ThiS is a small bacterial protein that carries sulfur for thiamine biosynthesis.

The target sequence: MKVRINGREEIIDEEMTILSLLNSKGINPSMVVVEYNYEIPDKEKWDSILINGGDNIEIIKFIGGG

The starting antibody Fv: VH: QVQLVQSGAEVKKPGASVKLSCKASGYQPRFYVFHWVRQAPGQSLEWLGWIFPFYDVTQYSQKFQDRVTITRDTSARTSYMELSSLRSGDTAVYFCARKGFDEDRGLDEYWGKGTLVTVSS VL: DIQMTQSPDSLAVSLGERATINCKSSQSLYDDFLEENELAWYQQKPGQPPKVLIYWGSTRASGVPDRFSASGSGTDFTLTISSLQAADVAVYYCHQSYELPLTFGQGTKVEIK

Predicted starting complex, target first:
Amino acid sequence: MKVRINGREEIIDEEMTILSLLNSKGINPSMVVVEYNYEIPDKEKWDSILINGGDNIEIIKFIGGG
Amino acid sequence: QVQLVQSGAEVKKPGASVKLSCKASGYQPRFYVFHWVRQAPGQSLEWLGWIFPFYDVTQYSQKFQDRVTITRDTSARTSYMELSSLRSGDTAVYFCARKGFDEDRGLDEYWGKGTLVTVSS
Amino acid sequence: DIQMTQSPDSLAVSLGERATINCKSSQSLYDDFLEENELAWYQQKPGQPPKVLIYWGSTRASGVPDRFSASGSGTDFTLTISSLQAADVAVYYCHQSYELPLTFGQGTKVEIK
């Protein structure tokens, strides 16, 4: 399915959650903030939110120099 | 306009604890963390840990993990750092920094002026 | 832990001349997913907190003069002051935010010759 991640279109597998997307990219969940369709879901919900085609996802590495 | 106000200097004996505060005022970005960093006299900066207030999540430097506790009071825009079992090597200036990123404004980073903690017998 | 090593430890430069500070990390700071280097440069004057000059390896923070620039990628980074001013006398630190614990270089003291 086609989604938008950090301003770029990507094709990802079906049946992916926010958490499984982070894991598939090797991203440490404790190092990022996720904005899902312009809202910030609680971290506890990341493995229960299924990503849909056309979704907009911003993955922000919030700490450090930027 | 944005200010991070830290609590006043502390003099402590070995074995004691200290709890420092850092209050932010003014503009607040949508996403931010509080960092705690110390600097011993004449030395480089040493990261202690951070708190992600939105998620109430903390991470600590492994060196300090058994002695440091970082907390927050979101309604007061304040972070606290407590360091226990103090020793003379803990004498340093303790800084807080609020780091955030705004899509339109870029990096939003401010530092407190630091709190001197002196540990002496 | 990622070690950050700066060179030189101190640097004396005449007013108006170029100052160059190098920083080397013990592993790459380039994040393939974010397409950014997780490297920042800080300036610290006596009795003051650090002030960020550069983030993401080369992006100048708001309000930082154009004479400050930075380059590099991966493990090797450079901060350049194109025309040293009296106000630039300070200690400069590189800083990585690629992985925990966050770490700083040992600092480079910049003085007027």

The site is a hydrophobic patch around Val33, Ile40, Ile60 and Phe62, which leads past Lys61 into a tail of three glycines. Numbering runs sequentially along each chain. Binder residues always carry VH or VL, and all others belong to the target. Every structure and binding outcome here is computed, not measured. The best design so far, initially the starting one, is the incumbent.

Problem: Predict the effect of threonine in place of VH Val33, leucine in place of VH Phe52 and proline in place of VH Asp104. The valine touches Phe62, the phenylalanine Val33 and Phe62, and the aspartate nothing consistently.

Solution: Predicted binding is about the same, so the incumbent stays. Threonine and leucine inherit the old contacts, suggesting that covering Phe62 needs no ring at VH 52.

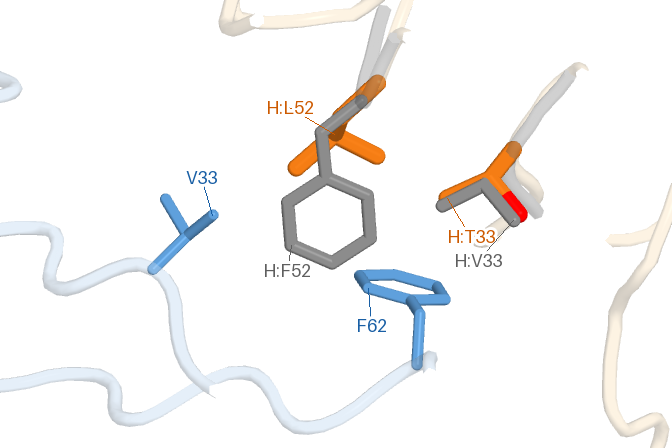
VH Leu52 and VH Thr33 by target Val33 and Phe62, with old side chains overlaid in gray, new ones in orange and target residues in blue. The close-ups each come from a single predicted structure, whose polar contacts are dashed; the text counts only contacts that most of the models share.

Problem: Is a variant with arginine in place of VH Tyr32, valine in place of VL Phe33 and aspartate in place of VL Ser97 predicted to be a poorer binder? The tyrosine has no stable contact, the phenylalanine meets Lys25 and Ile27, and the serine lies against Gly64, hydrogen bonding to the Gly65 backbone.

Solution: Yes, it is predicted to be worse, with no reliable binding pose. Burying a carboxylate against the tail could be costly, but any of the mutations might be responsible.

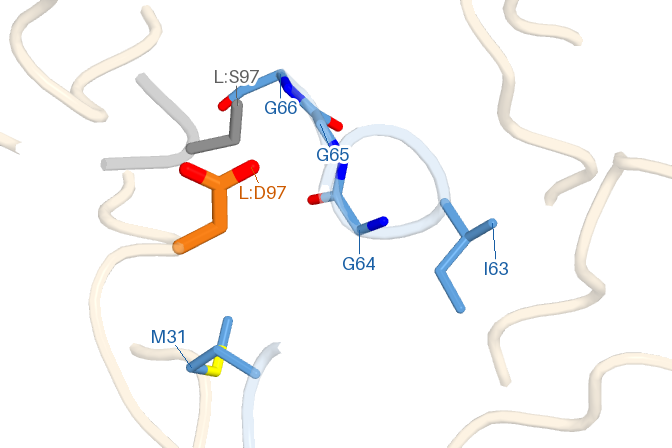
Aspartate in place of VL Ser97, with target Met31 and Ile63 through Gly66.

Problem: Is predicted affinity lost with methionine in place of VH Phe31, threonine in place of VH Tyr32 and glycine in place of VL Tyr98? The phenylalanine rests on Ile60, VH Tyr32 has no lasting contact, and VL Tyr98 grazes Met31 and Lys61.

Solution: No, predicted affinity is preserved, and the incumbent stands. The pose shifts, with the flexible methionine reaching Val33, Ile40 and Ile60. Neither tyrosine seems essential.

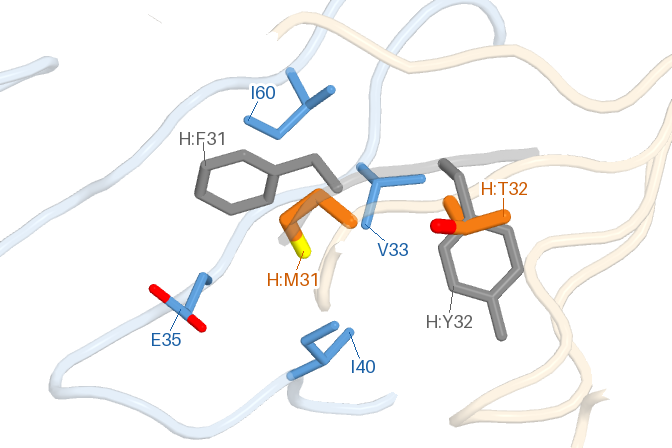
VH Met31 and VH Thr32, old binder overlaid, with target Val33, Glu35, Ile40 and Ile60.

Problem: Should we expect a boost from leucine in place of VH Phe52, isoleucine in place of VH Leu107 and arginine in place of VL Leu102? The phenylalanine covers Val33 and Phe62, while the leucines brush Gly66 and Gly64, respectively.

Solution: No, expect a decline, with no credible pose. VH Leu52 was tolerated earlier, so suspicion falls on the others, especially the bulky, charged arginine beside the tail.

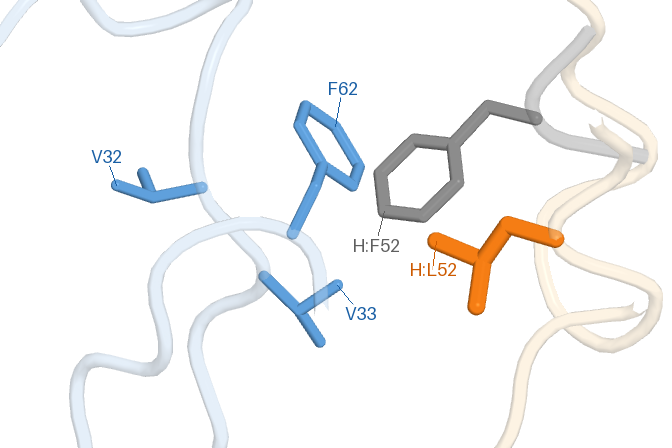
Leucine in place of VH Phe52, with target Val32, Val33 and Phe62.

Problem: Predict the consequence of serine in place of VL Phe33, isoleucine in place of VL Tyr55 and valine in place of VL Ser97. The phenylalanine contacts Lys25 and Ile27, the framework tyrosine skims Gly65 and Gly66, and the serine holds Gly64 and Gly65.

Solution: Predicted binding is about the same, and there is no new incumbent. The new serine hydrogen bonds to the Lys25 backbone, and isoleucine meets Gly65. Valine fits against Gly64 and makes a backbone hydrogen bond to Lys61, perhaps offsetting the lost bond to Gly65.

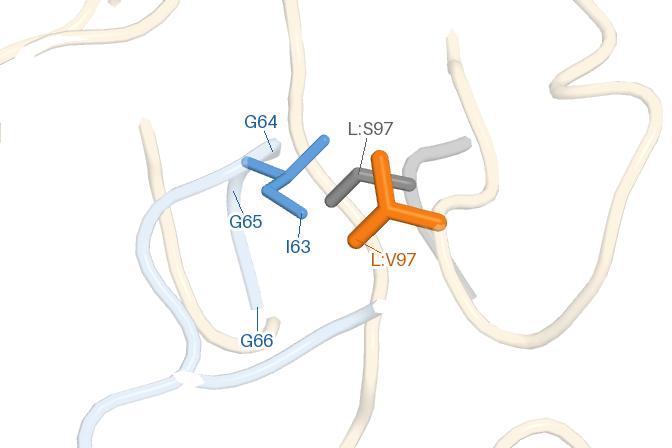
Valine in place of VL Ser97, with target Ile63 through Gly66.

Problem: Is the binder expected to fare worse with valine in place of VH Tyr55, arginine in place of VL Glu38 and isoleucine in place of VL Leu102? The tyrosine leans on Ile40, the glutamate grazes Lys61 and Gly66, and the leucine grazes Gly64.

Solution: No, modelled binding is comparable, so the incumbent remains. Valine still reaches Ile40, and arginine hydrogen bonds to the Phe62 backbone, without net benefit.

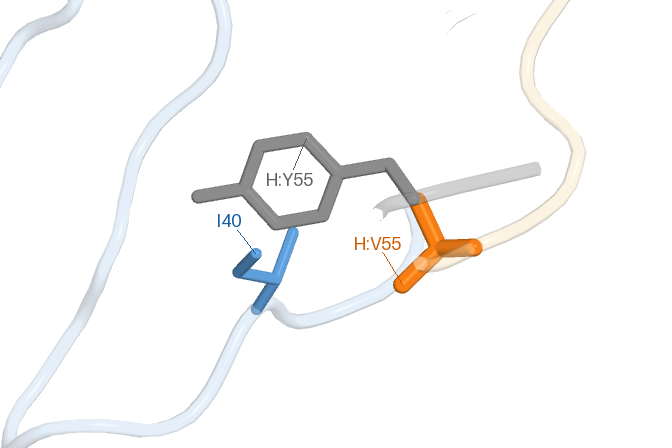
Valine in place of VH Tyr55, old binder overlaid, beside target Ile40.

Problem: Does computed affinity fall with proline in place of VH Asp104, tyrosine in place of VH Leu107 and phenylalanine in place of VL Tyr98? The aspartate has no steady partner, the leucine brushes Gly66, and the tyrosine brushes Met31 and Lys61.

Solution: No, computed affinity holds, as does the incumbent. The new tyrosine reaches Ile63 while VL Trp56 loses Gly66, possibly an even trade.

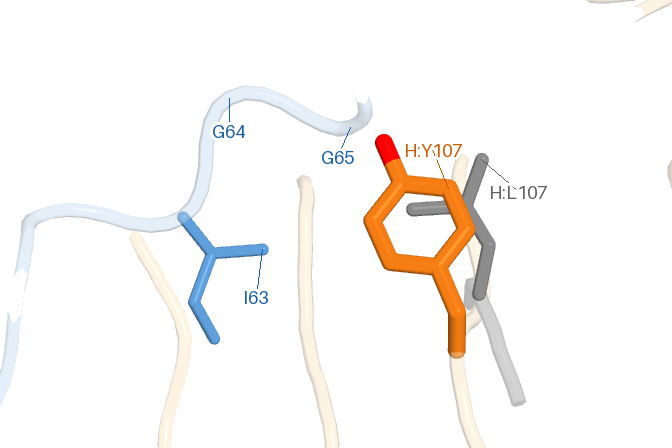
Tyrosine in place of VH Leu107, old binder overlaid, with target Ile63, Gly64 and Gly65.

Problem: Should we expect binding to improve with valine in place of VH His35, valine in place of VH Tyr55 and tyrosine in place of VH Leu107? The histidine and leucine only skim the tail, and the tyrosine contacts Ile40.

Solution: No, expect no change, and the incumbent stays. VH Val55 keeps Ile40, and the apparent trade of Gly66 contact for Ile63 recurs.

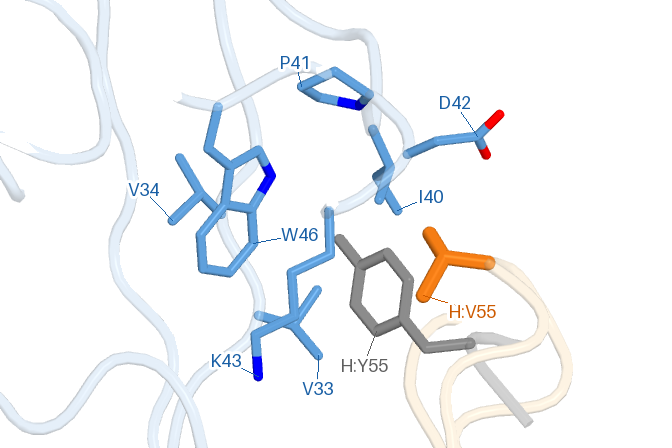
Valine in place of VH Tyr55, with target residues including Val33, Ile40 and Trp46.

Problem: Predict the effect of serine in place of VH Glu103, proline in place of VH Asp104 and phenylalanine in place of VL Glu38. Neither VH residue engages the target steadily, and VL Glu38 grazes Lys61 and Gly66.

Solution: Binding is predicted to be stronger, and this variant becomes the incumbent. The new ring lies across Lys61, Ile63 and Gly64, and VH Phe101 gains Phe62. Better packing at the base of the tail is a plausible cause, though removing two acids from the VH loop may also help.

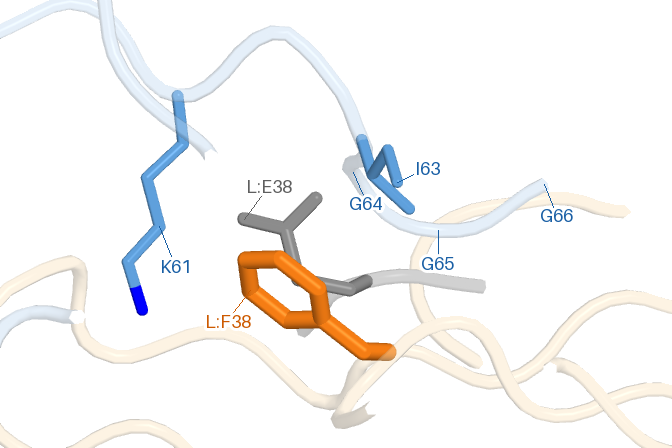
Phenylalanine in place of VL Glu38, with target Lys61 and Ile63 through Gly66.

Problem: Is modelled binding poorer with threonine in place of VH Val33, phenylalanine in place of VH Tyr55 and serine in place of VH Gly106? The valine touches Phe62 and the glycine has no regular contact. The tyrosine now meets Val33, Ile40, Lys43 and Trp46 and hydrogen bonds to the Pro41 backbone.

Solution: No, predicted binding is similar, and the mutations are dropped. Phenylalanine touches Ile40, Asp42 and Lys43 but cannot make the hydrogen bond, which appears dispensable.

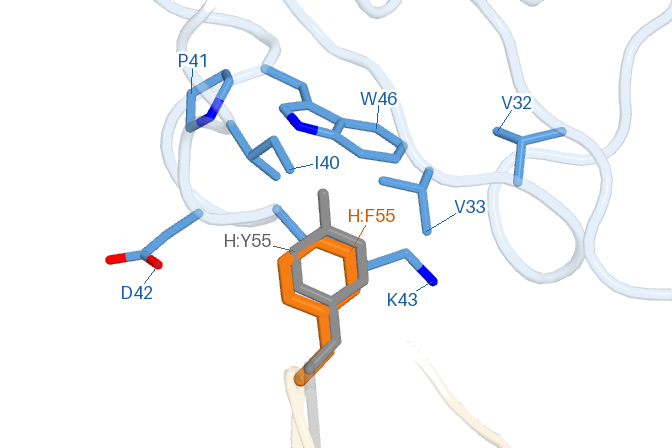
Phenylalanine in place of VH Tyr55, with target residues including Ile40, Pro41, Asp42 and Lys43.

Problem: Does predicted affinity suffer with threonine in place of VH Val33, valine in place of VL Ala40 and histidine in place of VL Tyr98? The old residues touch Phe62, Gly66 and, faintly, Met31, respectively.

Solution: No, modelled affinity is preserved, and the incumbent stands. Valine keeps Gly66, while threonine and histidine drift from contacts that probably contribute little.

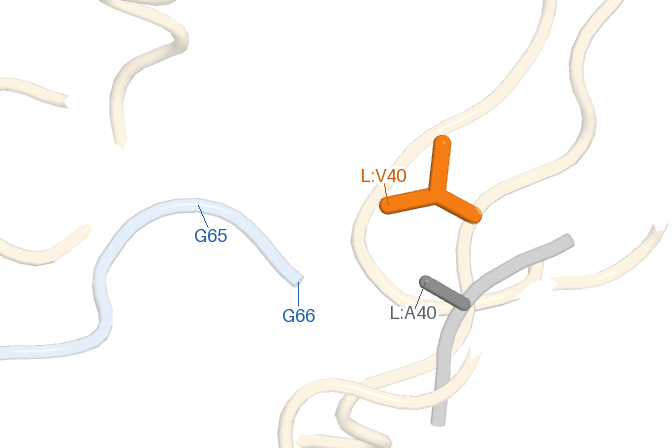
Valine in place of VL Ala40, beside target Gly65 and Gly66.

Problem: Should we expect a boost from threonine alone in place of VH Val33, which touches Phe62?

Solution: No, expect no change, so valine stays. Threonine loses steady contact at no evident cost, implying that this position is a minor contributor.

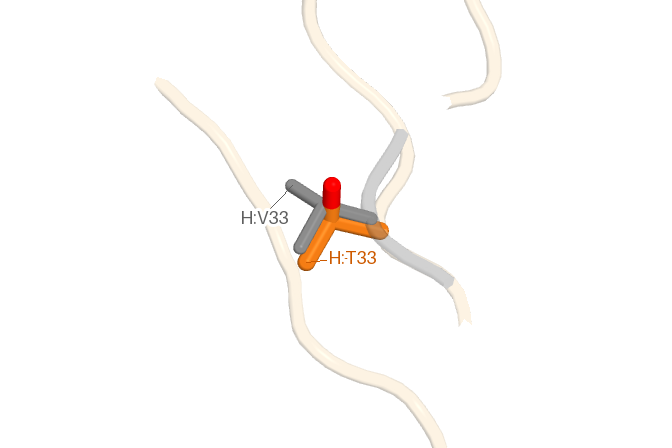
Threonine in place of VH Val33, old binder overlaid, with no target residue close enough to draw.

Problem: Predict the consequence of arginine in place of VH Trp50, tyrosine in place of VL Leu34 and leucine in place of VL Ser97. The tryptophan spans Met31, Phe62 and Ile63, and the leucine meets Lys61. The serine now touches Ile63 and hydrogen bonds to the Gly66 backbone.

Solution: Binding is predicted to be weaker, with no dependable pose. Arginine likely suits that hydrophobic cluster poorly, and leucine may crowd the tail, but the effects cannot be separated.

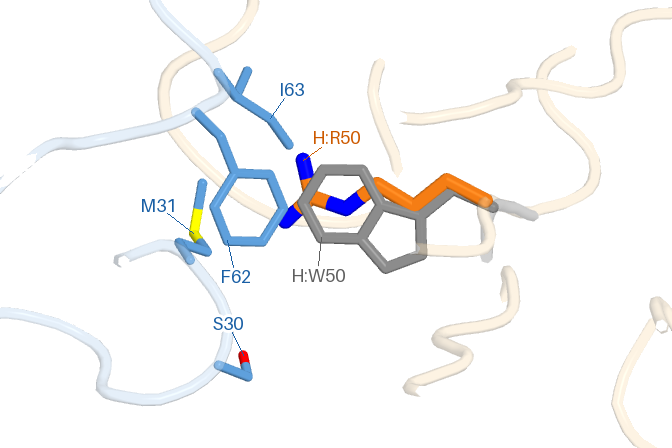
Arginine in place of VH Trp50, laid onto the earlier pose, with target Ser30, Met31, Phe62 and Ile63.

Problem: Is computed binding poorer with serine in place of VH Gly106, glutamate in place of VL Leu34 and threonine in place of VL Ser97? The glycine has no steady partner, the leucine contacts Lys61, and the serine holds Ile63 and Gly66.

Solution: No, predicted binding is stronger, making this the incumbent. Threonine nestles against Gly64 and hydrogen bonds to its backbone through both side chain and main chain, while glutamate only brushes Asn6 and Ile59. Glycine leaves its backbone exposed, so this pairing may explain the gain, though it is not tested alone.

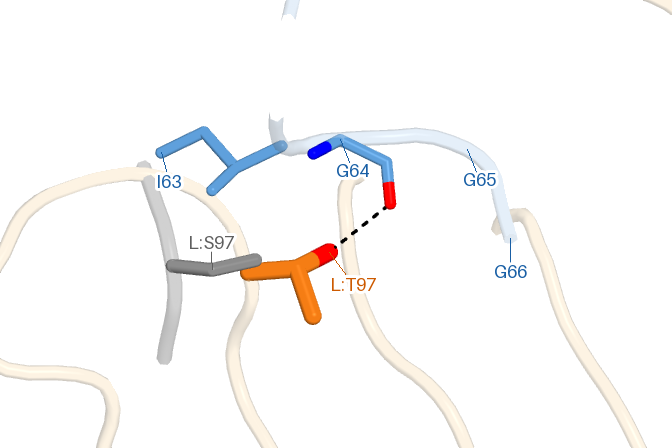
Threonine in place of VL Ser97, with target Ile63 through Gly66.

Problem: Is predicted affinity lost with tyrosine in place of VL Phe38, glutamine in place of VL Tyr55 and tyrosine in place of VL Trp56? Together, the old rings line Gly64 through Gly66.

Solution: No, computed affinity holds, and the incumbent remains. The replacements still cover all three glycines, so coverage may matter more than exact identity.

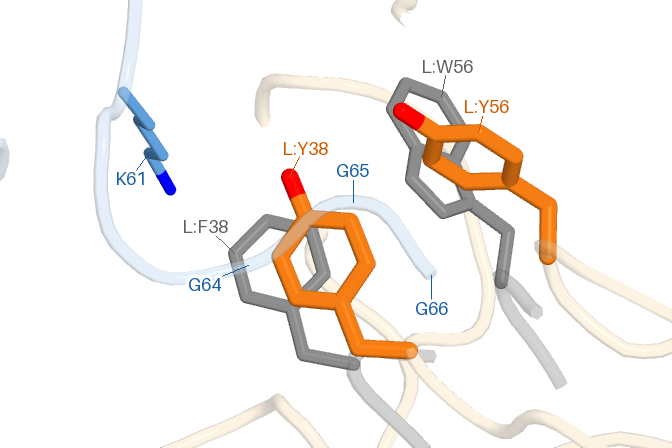
Tyrosines in place of VL Phe38 and VL Trp56, with target Lys61 and Gly64 through Gly66.

Problem: Should we expect binding to improve with tyrosine in place of VH Phe52, glutamate in place of VL Asp31 and isoleucine in place of VL Leu102? The phenylalanine covers Val33 and Phe62, the aspartate forms a salt bridge with Lys61, and the leucine has no stable contact.

Solution: No, expect a large decline. The salt bridge survives and tyrosine adds Ile40, but VL Thr97 loses its main-chain bond to Gly64, VL Tyr55 loses Gly66 and VH Phe54 loses Ile40. The added hydroxyl or longer acid may nudge the target out of position, although these small changes hardly explain so large a drop.

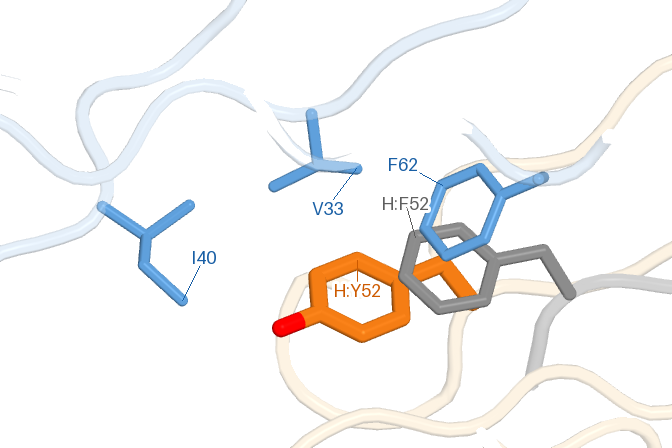
Tyrosine in place of VH Phe52, with target Val33, Ile40 and Phe62.

Problem: Predict the effect of leucine in place of VH Phe52, glutamate in place of VH Tyr55 and aspartate in place of VH Glu109. The phenylalanine covers Val33 and Phe62, the tyrosine now touches Lys43, and the glutamate grazes Gly66.

Solution: Modelled binding is stronger, and the variant takes over as incumbent. Leucine keeps Phe62, neither new acid makes steady contact, and VH Pro53 and VH Phe54 gain Phe62 and Val33, respectively. The loop may settle better around leucine, but that mutation brought no gain in earlier combinations, so the cause is uncertain.

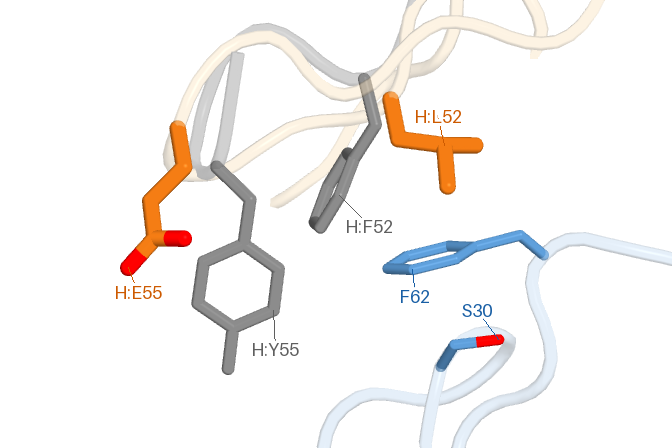
VH Glu55 and VH Leu52, old binder overlaid, with target Ser30 and Phe62.

Problem: Is predicted binding poorer with serine alone in place of VH Leu107, which now rests on Gly65?

Solution: No, it is predicted to be stronger, and the mutation is kept. Serine touches Gly66 and hydrogen bonds to its backbone, while VH Lys99 lets go of that residue. The gain belongs to this one mutation, probably because its hydroxyl offers the end of the tail a close polar partner.

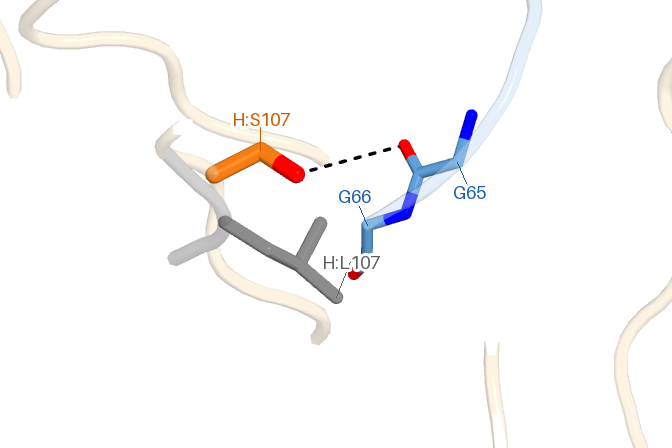
Serine in place of VH Leu107, beside target Gly65 and Gly66.

That variant is the overall best, predicted to bind far better than the start, with moderate confidence in its interface. It carries VH Leu52, Glu55, Ser103, Pro104, Ser106, Ser107 and Asp109, along with VL Glu34, Phe38 and Thr97.

The final design: VH: QVQLVQSGAEVKKPGASVKLSCKASGYQPRFYVFHWVRQAPGQSLEWLGWILPFEDVTQYSQKFQDRVTITRDTSARTSYMELSSLRSGDTAVYFCARKGFDSPRSSDDYWGKGTLVTVSS VL: DIQMTQSPDSLAVSLGERATINCKSSQSLYDDFEEENFLAWYQQKPGQPPKVLIYWGSTRASGVPDRFSASGSGTDFTLTISSLQAADVAVYYCHQTYELPLTFGQGTKVEIK

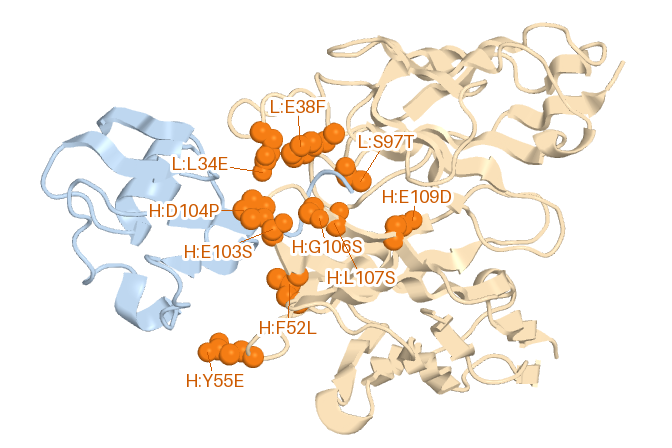
The final complex, with the target in pale blue, the binder in pale orange and changed side chains as orange spheres.

For this target, the predictions favor small hydroxyl side chains at VL 97 and VH 107 to hydrogen bond with the glycine tail, with an aromatic ring at VL 38 lying alongside it. They favor nonpolar cover over Met31, Val33, Ile60, Phe62 and Ile63, supplied by VH Phe31, VH Trp50, VH Leu52, VH Phe101 and VL Leu100. Around this core, the final model pairs VL Asp31 with Lys61, VL Glu35 with Arg8 and VH Arg30 with the target's Glu35. VH 33, VH 55 and VL 98 appear forgiving, although VH Glu55 ends up near the like-charged Glu44.

The predictions discourage arginine at VH 50 or VL 102, aspartate or leucine at VL 97, and the combination of VH Tyr52 with VL Glu31. Each appears only alongside other mutations, so these warnings are inferences.